# Redesigning a minibinder against a DUF7673 family protein

The target is a DUF7673 family protein from Burkholderiaceae, and the binder is an 80-residue minibinder.

Target sequence: MNYTANQHRASRLKKLPPLRERFATDSGAQAAHRLFDICWRHAGGSTSPVAEFLVGLYNKNYAGGDPAWLCKWTDDATFDDIIATMRWIRANSQYEIHHVCSGDGGAVMLELMQRFELWPRREPE

Starting binder sequence: SKEEIRAKVRAILESDEIDEDFVRELEDLYQAIIAYLPNIDPDDAAELKSLFDSLRNADPELREFYAEFLASYVEYLLNQ

Modelled complex:
Amino acid sequence: MNYTANQHRASRLKKLPPLRERFATDSGAQAAHRLFDICWRHAGGSTSPVAEFLVGLYNKNYAGGDPAWLCKWTDDATFDDIIATMRWIRANSQYEIHHVCSGDGGAVMLELMQRFELWPRREPE
Amino acid sequence: SKEEIRAKVRAILESDEIDEDFVRELEDLYQAIIAYLPNIDPDDAAELKSLFDSLRNADPELREFYAEFLASYVEYLLNQ
Repeated sequence: MNYTANQHRASRLKKLPPLRERFATDSGAQAAHRLFDICWRHAGGSTSPVAEFLVGLYNKNYAGGDPAWLCKWTDDATFDDIIATMRWIRANSQYEIHHVCSGDGGAVMLELMQRFELWPRREPE
Repeated sequence: SKEEIRAKVRAILESDEIDEDFVRELEDLYQAIIAYLPNIDPDDAAELKSLFDSLRNADPELREFYAEFLASYVEYLLNQ
């Protein structure tokens, strides 16, 4: 029942990897990285509009972040970062969103799925 | 060639088991990519190696995620 790799992975990625140096002056990539950082500062849980948004940008098997929640319940700085992130990925579609993180970027997305319980599911409607 | 690398990635994505053949295929894939991209950015090379290490050590239920992360990153590298 318990996933040993999840426990190992979570321990391995307690700190968010830094922004890639190639994006050091890229304000959109910086915005995306700040959204990841918000998720790392969370204690975790089953609900995070920012985490759902980031996972949705990677995996279209999830709905993206709820537009009403993203628009009405985030502060101005977070909302601005969400918009900048969407513009960045639109302009940089060769990347996955977690590629803004240096090093273990694939593990970054897996950590989000684990921390916020955003595993892909095949549920009947 | 790009197509040989893509074929090796596909084989990894279709593998059901992490065994000595799988590990050997991963090493072959890694060497093929490095040979194809001799001027690879060190940051990209480090990320690639980290993904290979993660996939090689993954529990079975996480292997598919790491394999997909690797496949996506290899496509990024091939299209630079």

Every structure and every outcome below is a prediction model's opinion of the interface; nothing here was measured in a lab.

1. Problem: Phe69, on the binder's helix 4, packs on the target's Tyr58, Gly106 and Met109. What happens if a smaller, polar ring takes its place, as in Phe69His? Solution: The candidate is far more likely to bind, by the model, and becomes the baseline. His69 still packs on Tyr58 and Gly106, reaches His98, and adds hydrogen bonds to Tyr58 and to the backbone of Gly106. The likely reason is that histidine can stack and hydrogen-bond at once, while phenylalanine's side chain can only pack.

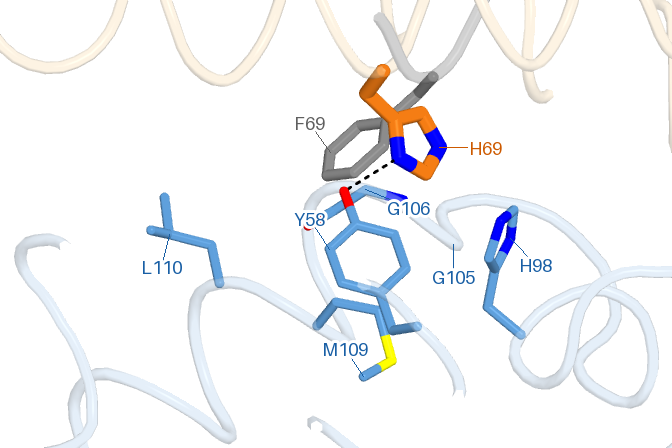
Phe69His, with the old side chain in gray, the new one in orange and target residues including Tyr58, His98 and Gly106 in blue. Only one of the repeated predictions is pictured each time, with dashes for its possible hydrogen bonds; the discussion ignores those that don't recur across predictions.

2. Problem: Can the baseline take three mutations at once? Asp43Glu lengthens an acid on helix 3 that touches the target's Arg20 and Ser102. His69Phe restores the starting residue. Tyr73Phe strips the hydroxyl from a helix 4 residue that hydrogen-bonds to Arg20 and packs on His98 and His99. Solution: Predicted affinity falls sharply, and the baseline stays. The model no longer places this candidate with confidence, so there are no new contacts to read. Both phenylalanines give up hydrogen-bonding groups, which may be part of the cost, but the three changes can't be separated.

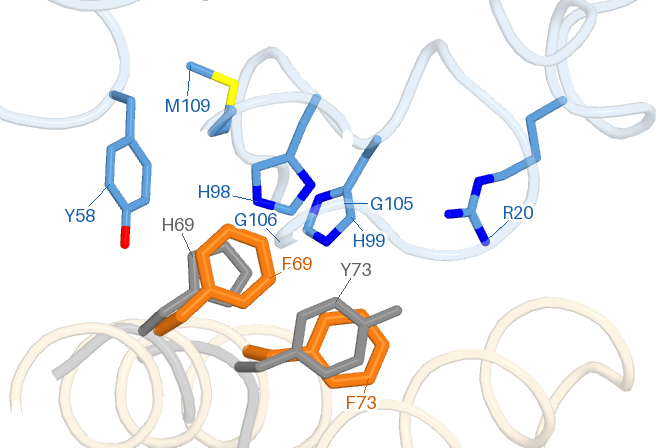
His69Phe and Tyr73Phe, drawn with target residues Arg20, Tyr58, His98 and His99.

3. Problem: What does a positive charge do at position 76? Tyr76, on helix 4, hydrogen-bonds to the target's Arg22 and packs on Tyr95 and His99. Tyr76Arg is tried with Glu68Gln, which removes an acid paired with Arg121, and Asn57Asp, at a site without steady target contact. Solution: This candidate is far less likely to bind, by the model, so the baseline is kept. Arg76 does form a salt bridge with Glu96 and a hydrogen bond to the backbone of Gln94, but the binder shifts in its modelled pose, and Gln68 holds nothing steadily. Losing the acid at 68 may hurt, though the trial doesn't isolate it.

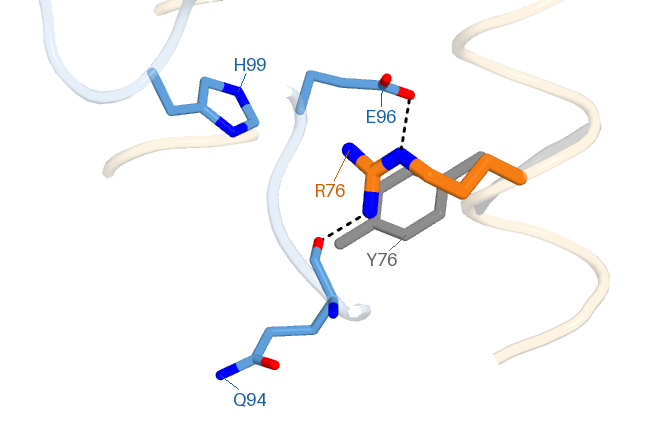
Tyr76Arg, with the old binder laid onto the new pose, near target residues Gln94, Glu96 and His99.

4. Problem: Does phenylalanine at 69 fare differently in other company? His69Phe returns with Asp43Glu, this time beside Val9Ile, a small enlargement on helix 1 away from the target. In the baseline, His69 bonds to Tyr58 and Gly106, and Asp43 meets Arg20 and Ser102. Solution: Predicted affinity again drops by a wide margin, and the baseline is unchanged. Phe69 packs broadly, on Tyr58, Gly106, Met109, Leu110 and Met113, while Glu43 pairs with Arg22 but sits close to the like-charged Glu21. The pose shifts too. More greasy contact at 69 apparently doesn't make up for the lost hydrogen bonds, although Glu43 may share the blame.

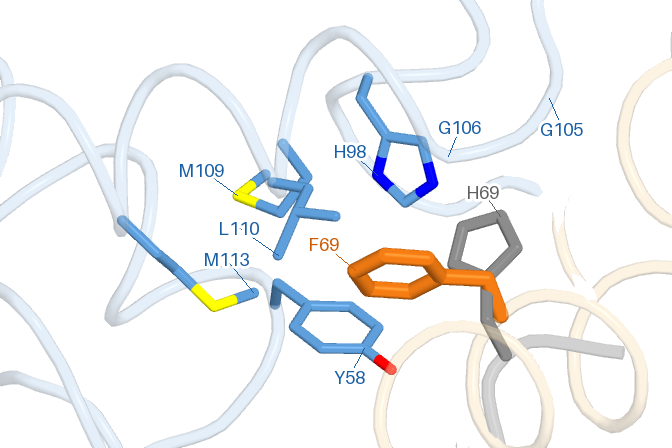
His69Phe beside target residues Tyr58, His98, Gly106, Met109 and Met113.

5. Problem: Would small chemical adjustments be tolerated at three contact sites? Asp41Glu keeps the charge of a loop residue that pairs with the target's Arg22. Glu47Gln neutralizes a helix 3 residue that pairs with Arg20 and bonds to the backbone of Gly105 and Gly106. Phe65Tyr adds a hydroxyl to a helix 4 ring packed on Tyr58, Gly106, Leu110 and Met113. Solution: They are not, in this combination: the candidate is much less likely to bind, by the model, and the baseline stands. No confident placement remains. A hydroxyl pushed among oily side chains is one plausible cost, but any of the three could be responsible.

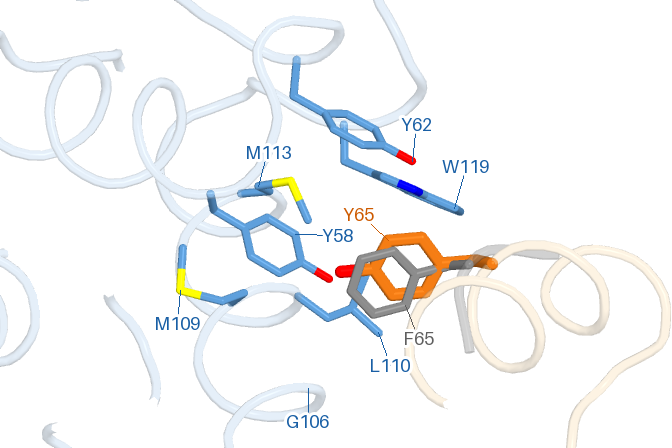
Phe65Tyr, laid onto the earlier design's pose, near target residues Tyr58, Leu110, Met113 and Trp119.

6. Problem: Does Tyr76 need its hydroxyl? Tyr76Phe keeps the ring that packs on Tyr95 and His99 but cannot keep the hydrogen bond to Arg22. With it come Leu26Glu on helix 2 and Asn57Glu on helix 3, neither at a steady target contact. Solution: The question stays open, because the whole candidate loses a great deal of predicted affinity and its confident pose. The baseline carries on. Leu26 touches nothing on the target, so if it helps hold the binder's own core together, a charge there could be costly by itself.

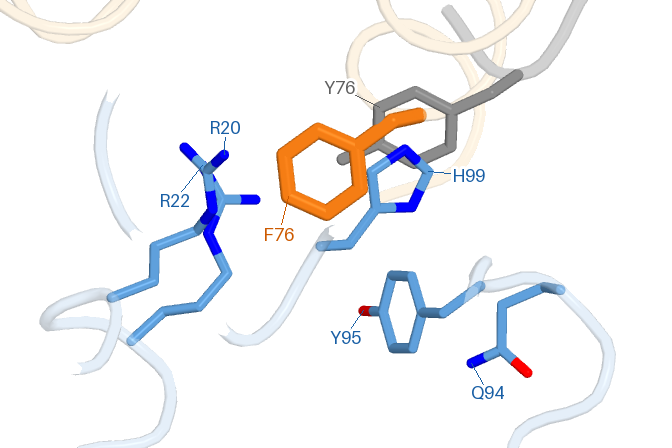
Tyr76Phe with target residues Arg20, Arg22, Gln94, Tyr95 and His99.

7. Problem: Can oily side chains of another shape serve at the edge and the center of the interface? Asp41Tyr replaces the loop acid that pairs with Arg22, and Phe65Leu replaces the ring packed on Tyr58, Gly106, Leu110 and Met113. Solution: By the model, binding becomes far less likely, and the baseline is retained. Neither new residue can be given reliable contacts, since the pose is no longer confident. Tyrosine cannot offer Arg22 a negative charge, which may matter, but the loss of the ring at 65 is tangled up with it.

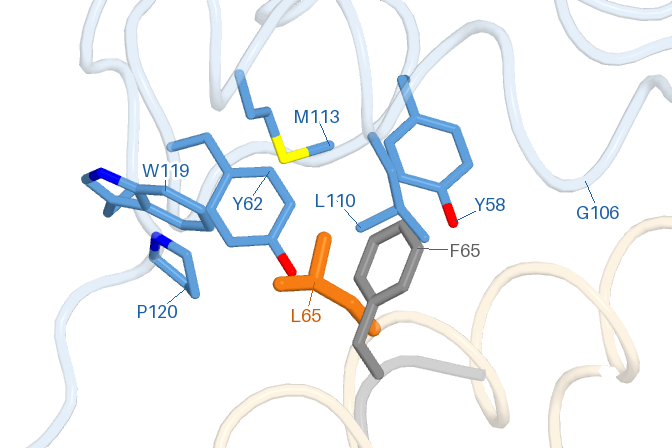
Phe65Leu near target residues Tyr58, Leu110, Met113, Trp119 and Pro120.

8. Problem: How does a larger ring at 76 do when a nearby acid goes? Tyr76Trp enlarges the side chain that meets Arg22, Tyr95 and His99, while Asp44Ser removes a helix 3 acid that pairs with both Arg20 and Arg22. Solution: Predicted affinity decreases steeply; the baseline holds. Trp76 settles well enough, packing on Gln94, Tyr95 and His99 and bonding to the backbone of Gln94. Ser44, however, has no steady contact, and neighboring Asp43 lets go of Arg20 and Ser102. The missing negative charge opposite two arginines is the likelier cause, though not a proven one.

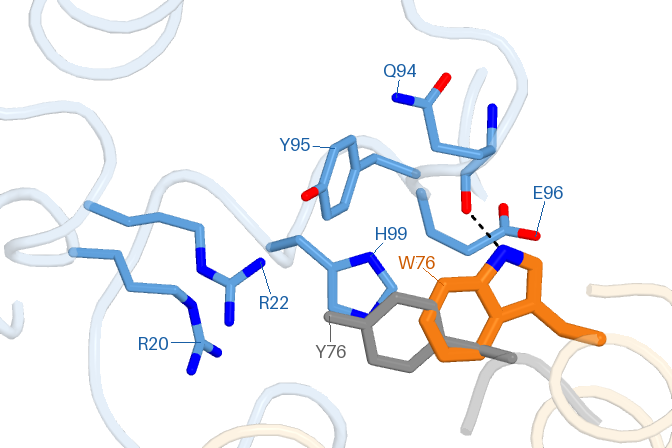
Tyr76Trp among target residues Arg22, Gln94, Tyr95, Glu96 and His99.

9. Problem: Will a branched, ringless side chain do the work of Phe65? Phe65Ile is tested with Glu68Asn, which gives up the acid paired with Arg121, and Asp53Asn, at a helix 3 site without steady target contact. Solution: The candidate is far less likely to bind, by the model, and is set aside for the baseline. Its placement is not confident. Isoleucine cannot stack as a flat ring does, which may weaken the packing on Tyr58 and Met113, but the other two changes cloud the reading.

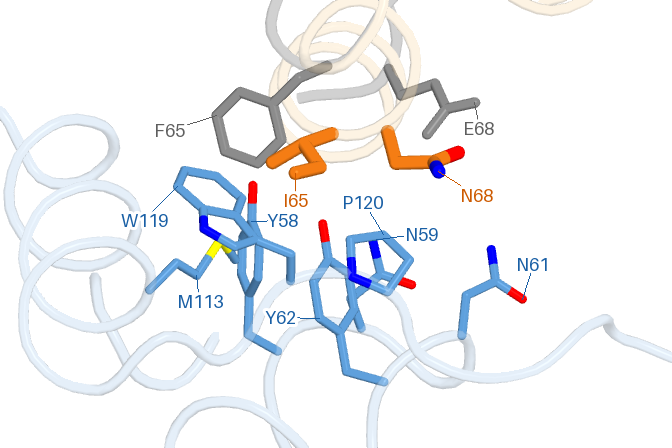
Phe65Ile and Glu68Asn, drawn with target residues Tyr58, Asn59, Tyr62, Met113 and Trp119.

10. Problem: How much do the acids at the start of helix 3 matter? Asp41Phe swaps the Arg22 partner for a greasy ring, and Asp43Asn neutralizes the residue that packs on Arg20 and both packs on and hydrogen-bonds to Ser102. Solution: Together they cost a large amount of predicted affinity, leaving the baseline in place and the new pose uncertain. The pair removes two negative charges from an arginine-rich edge of the target, a reasonable explanation that cannot be assigned to one site.

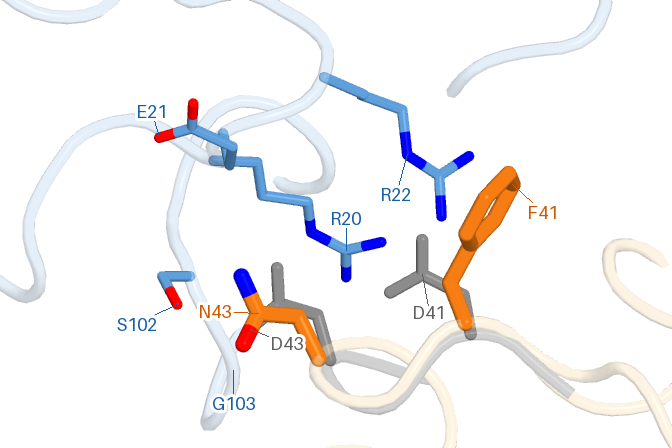
Asp41Phe and Asp43Asn, laid onto the earlier design's pose, near target residues Arg20, Glu21, Arg22 and Ser102.

11. Problem: What if position 43 is changed alone? Asp43Tyr trades the small acid beside Arg20 and Ser102 for a large, uncharged ring. Solution: This single mutation is enough to make binding far less likely, by the model, so the baseline remains. The modelled complex loses its confident pose. Tyrosine is both bulkier than aspartate and without its charge, and either difference could explain the drop.

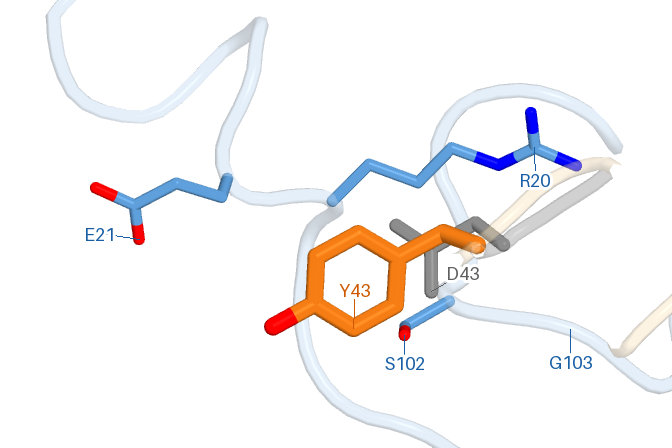
Asp43Tyr, laid onto the earlier design's pose, with target residues Arg20, Glu21, Ser102 and Gly103.

12. Problem: What follows from reversing a charge and shrinking a ring? Asp44Arg puts a positive side chain where an acid pairs with Arg20 and Arg22, and Phe65Val trims the residue packed on Tyr58, Gly106, Leu110 and Met113. Solution: Predicted affinity plunges, and the baseline survives. With no confident pose to inspect, the best inference is that arginine facing two arginines is repelled; the smaller side chain at 65 may add to the damage.

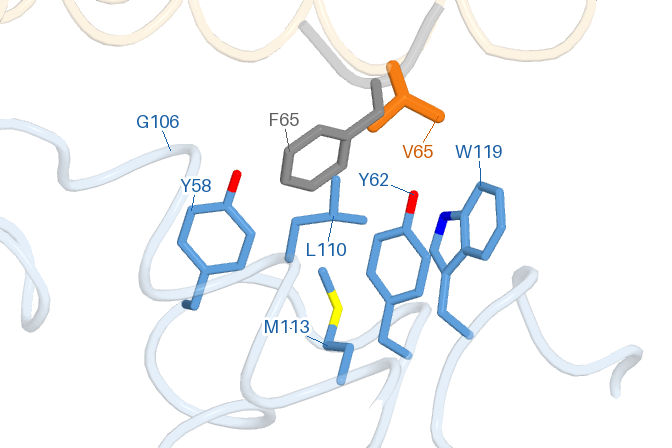
Phe65Val, laid onto the earlier design's pose, near target residues Tyr58, Leu110, Met113 and Trp119.

13. Problem: Can a small polar residue stand in for Tyr76? Tyr76Thr, made alone, removes the ring that packs on Tyr95 and His99 and the hydroxyl bonded to Arg22. Solution: It cannot, by the model: the candidate is far less likely to bind, and the baseline is kept. Thr76 turns to Glu96 for a hydrogen bond and some packing, while Asp43 loses its hold on Ser102. Threonine is probably too small, and lacks the ring, to cover Tyr95 and His99.

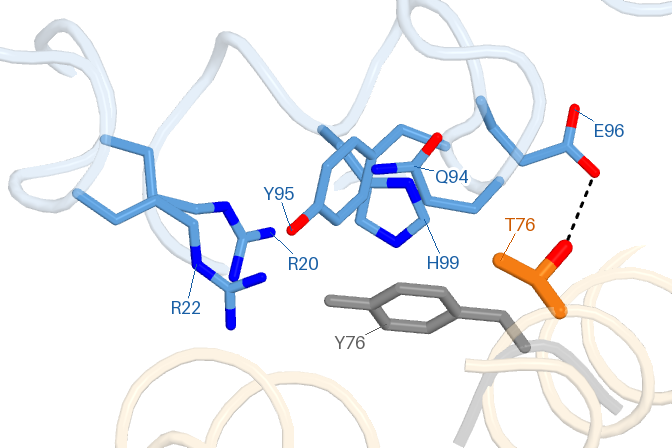
Tyr76Thr near target residues Arg22, Tyr95, Glu96 and His99.

14. Problem: Is Glu47 as important as its contacts suggest? It pairs with Arg20, packs on Gly103 and Asp104, and bonds to the backbone of Gly105 and Gly106. Glu47Ala removes nearly all of that side chain. Solution: Predicted affinity is essentially unchanged, and the baseline stays as it is. Ala47 still packs on Gly103 and Asp104. Asp43 loses its contacts with Arg20 and Ser102, but Leu51, Tyr66 and His69 each gain one elsewhere, which may balance the account.

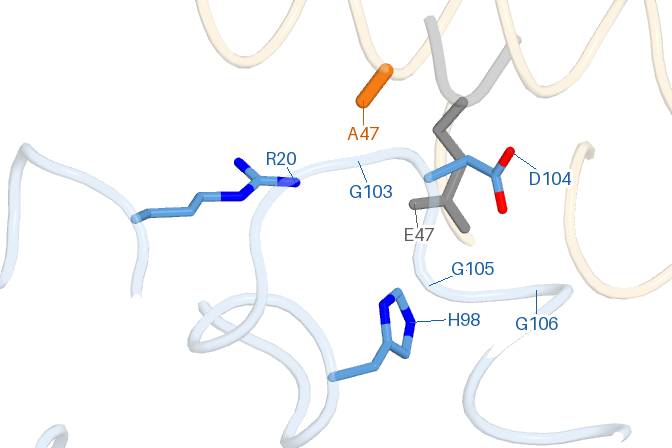
Glu47Ala with target residues Arg20, Gly103, Asp104, Gly105 and Gly106.

15. Problem: Does position 47 also accept proline? Glu47Pro is joined by two helix 4 mutations: Glu61Lys, near the target's Trp119 but with little contact, and Glu68Leu, which drops the acid paired with Arg121. Solution: The candidate is much less likely to bind, by the model, and the baseline continues. No confident pose survives. Since alanine at 47 costs little, the lost side chain is an unlikely culprit; proline, which fits poorly inside a helix, may be a better one, with the other two changes still under suspicion.

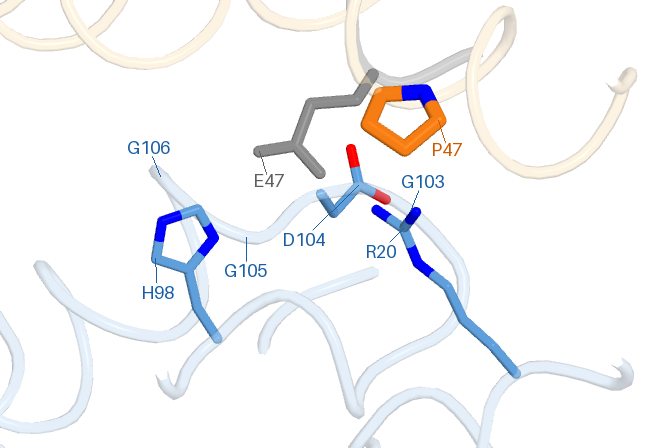
Glu47Pro, laid onto the earlier design's pose, near target residues Arg20, His98, Gly103 and Gly105.

16. Problem: Could an acid replace the ring at 73? Tyr73 hydrogen-bonds to Arg20 and packs on His98 and His99. Tyr73Glu is paired with Ala58Gly, in a loop with no steady target contact. Solution: The candidate is more likely to bind, by the model, and both mutations enter the baseline. Glu73 hydrogen-bonds to His98 and His99, Glu47 now reaches His98, and Tyr66 packs on Gly106, while Glu68 lets go of Arg121. An acid plausibly suits this polar, histidine-lined patch, though the loop glycine may contribute as well.

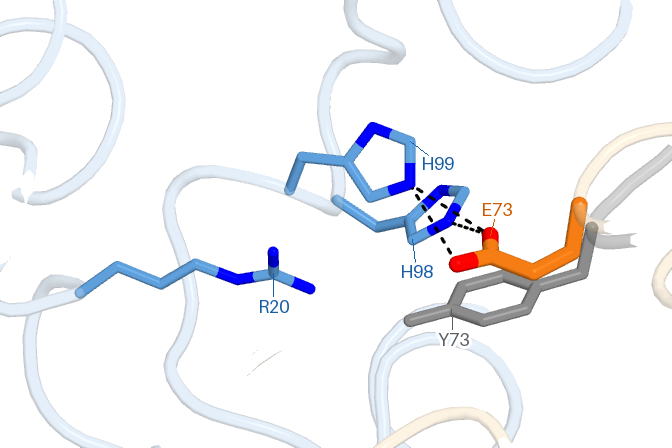
Tyr73Glu beside target residues Arg20, His98 and His99.

17. Problem: Can more polar chemistry be worked into helices 3 and 4? Leu62Glu replaces an oily residue packed on Leu110 and Trp119. Glu47His replaces the partner of Arg20 and His98, which also touches Gly103 and Gly105. Val23Ala trims a helix 2 residue away from the target. Solution: Predicted affinity increases, and all three mutations join the baseline. Glu62 forms salt bridges with Arg9 and Arg12 and still packs on Leu110, while Phe65 picks up Trp119. His47 packs on Asp104 and Gly105 and bonds to the backbone of Gly105 and Gly106. The acid facing two arginines is the most readable gain, but the trio was never split.

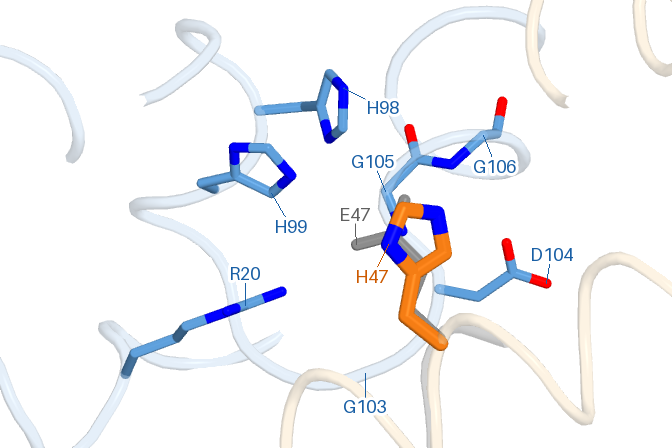
Glu47His with target residues Arg20, His98, Asp104, Gly105 and Gly106.

18. Problem: Does arginine at 76 suit the updated baseline? Tyr76 now packs on Tyr95 and His99 without bonding to Arg22. Tyr76Arg is tried with Glu61Leu, which puts an oily side chain near Trp119. Solution: The candidate is less likely to bind, by the model, and the baseline is retained. Arg76 bonds to His99 and the backbone of Gln94, but Asp44 loses its salt bridge with Arg22, and Leu61 gains little. A new positive charge close to Arg22 may be unwelcome.

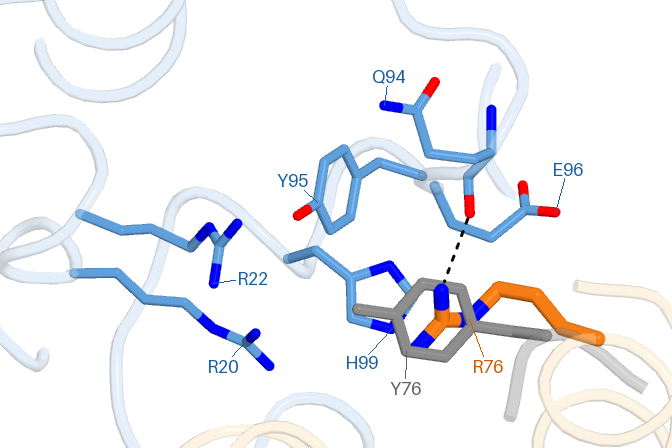
Tyr76Arg among target residues Arg22, Gln94, Tyr95, Glu96 and His99.

19. Problem: Does Leu61 do better with Tyr76 left alone? Glu61Leu is repeated with Ser54Gly, at a helix 3 residue that has only slight contact with Asp104. Solution: Predicted affinity decreases here too, and the baseline stands. Leu61 now packs on Trp119 and Pro120, yet Glu62 loses Arg9, and His47 and His69 each lose a backbone hydrogen bond. The added oily contact seems not to repay those polar losses; glycine's loosening effect on a helix could also play a part.

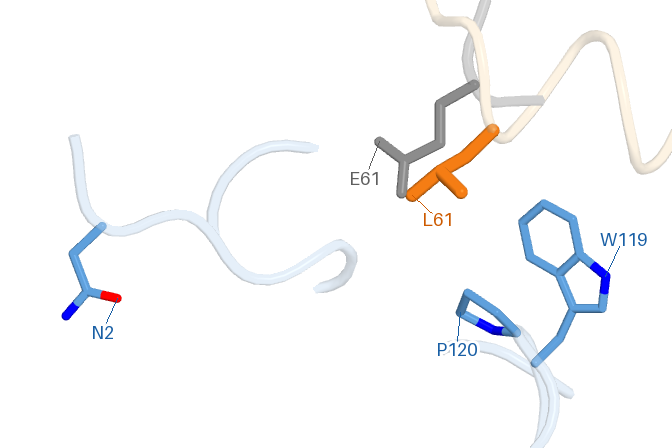
Glu61Leu near target residues Asn2, Trp119 and Pro120.

The best design is therefore the candidate from the seventeenth trial, which the model ranks far above the starting binder. It carries Val23Ala, Glu47His, Ala58Gly, Leu62Glu, Phe69His and Tyr73Glu.

Final binder sequence: SKEEIRAKVRAILESDEIDEDFARELEDLYQAIIAYLPNIDPDDAAHLKSLFDSLRNGDPEEREFYAEHLASEVEYLLNQ

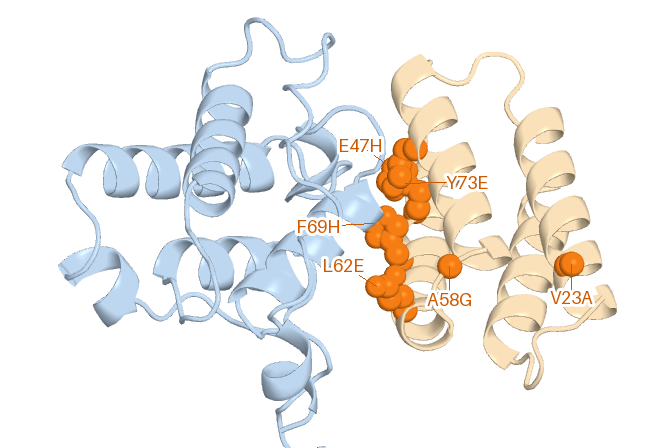
The whole final complex, with the target in pale blue, the binder in pale orange and the side chains that differ from the start as orange spheres.

What does this target want from a binder? The predictions favor acids facing its arginines. Asp41 and Asp44 pair with Arg22 and with Arg20 and Arg22, and every replacement tried at either site came in a losing combination. Asp43 sits against Arg20, and there tyrosine alone was enough to undo the predicted complex. Glu62 extends the pattern to Arg9 and Arg12, though its benefit was only seen alongside two other mutations.

At the center, the predictions favor a ring that can also hydrogen-bond at 69: histidine beats phenylalanine there in a clean, single-mutation comparison. Phe65 fills the oily pocket around Leu110, Met113 and Trp119, and tyrosine, leucine, isoleucine and valine all appeared in failing candidates, never alone. Tyr76 should stay a tyrosine facing Tyr95 and His99; threonine fails by itself, while arginine, phenylalanine and tryptophan failed only in company. Glutamate at 73 looks well suited to His99, with some credit possibly due to Ala58Gly.

Position 47 is forgiving: alanine is neutral, and histidine belongs to a winning set, but proline is best avoided within the helix. The predictions also advise against trading polar contacts for extra grease, as at 61, where leucine appeared only in weaker candidates.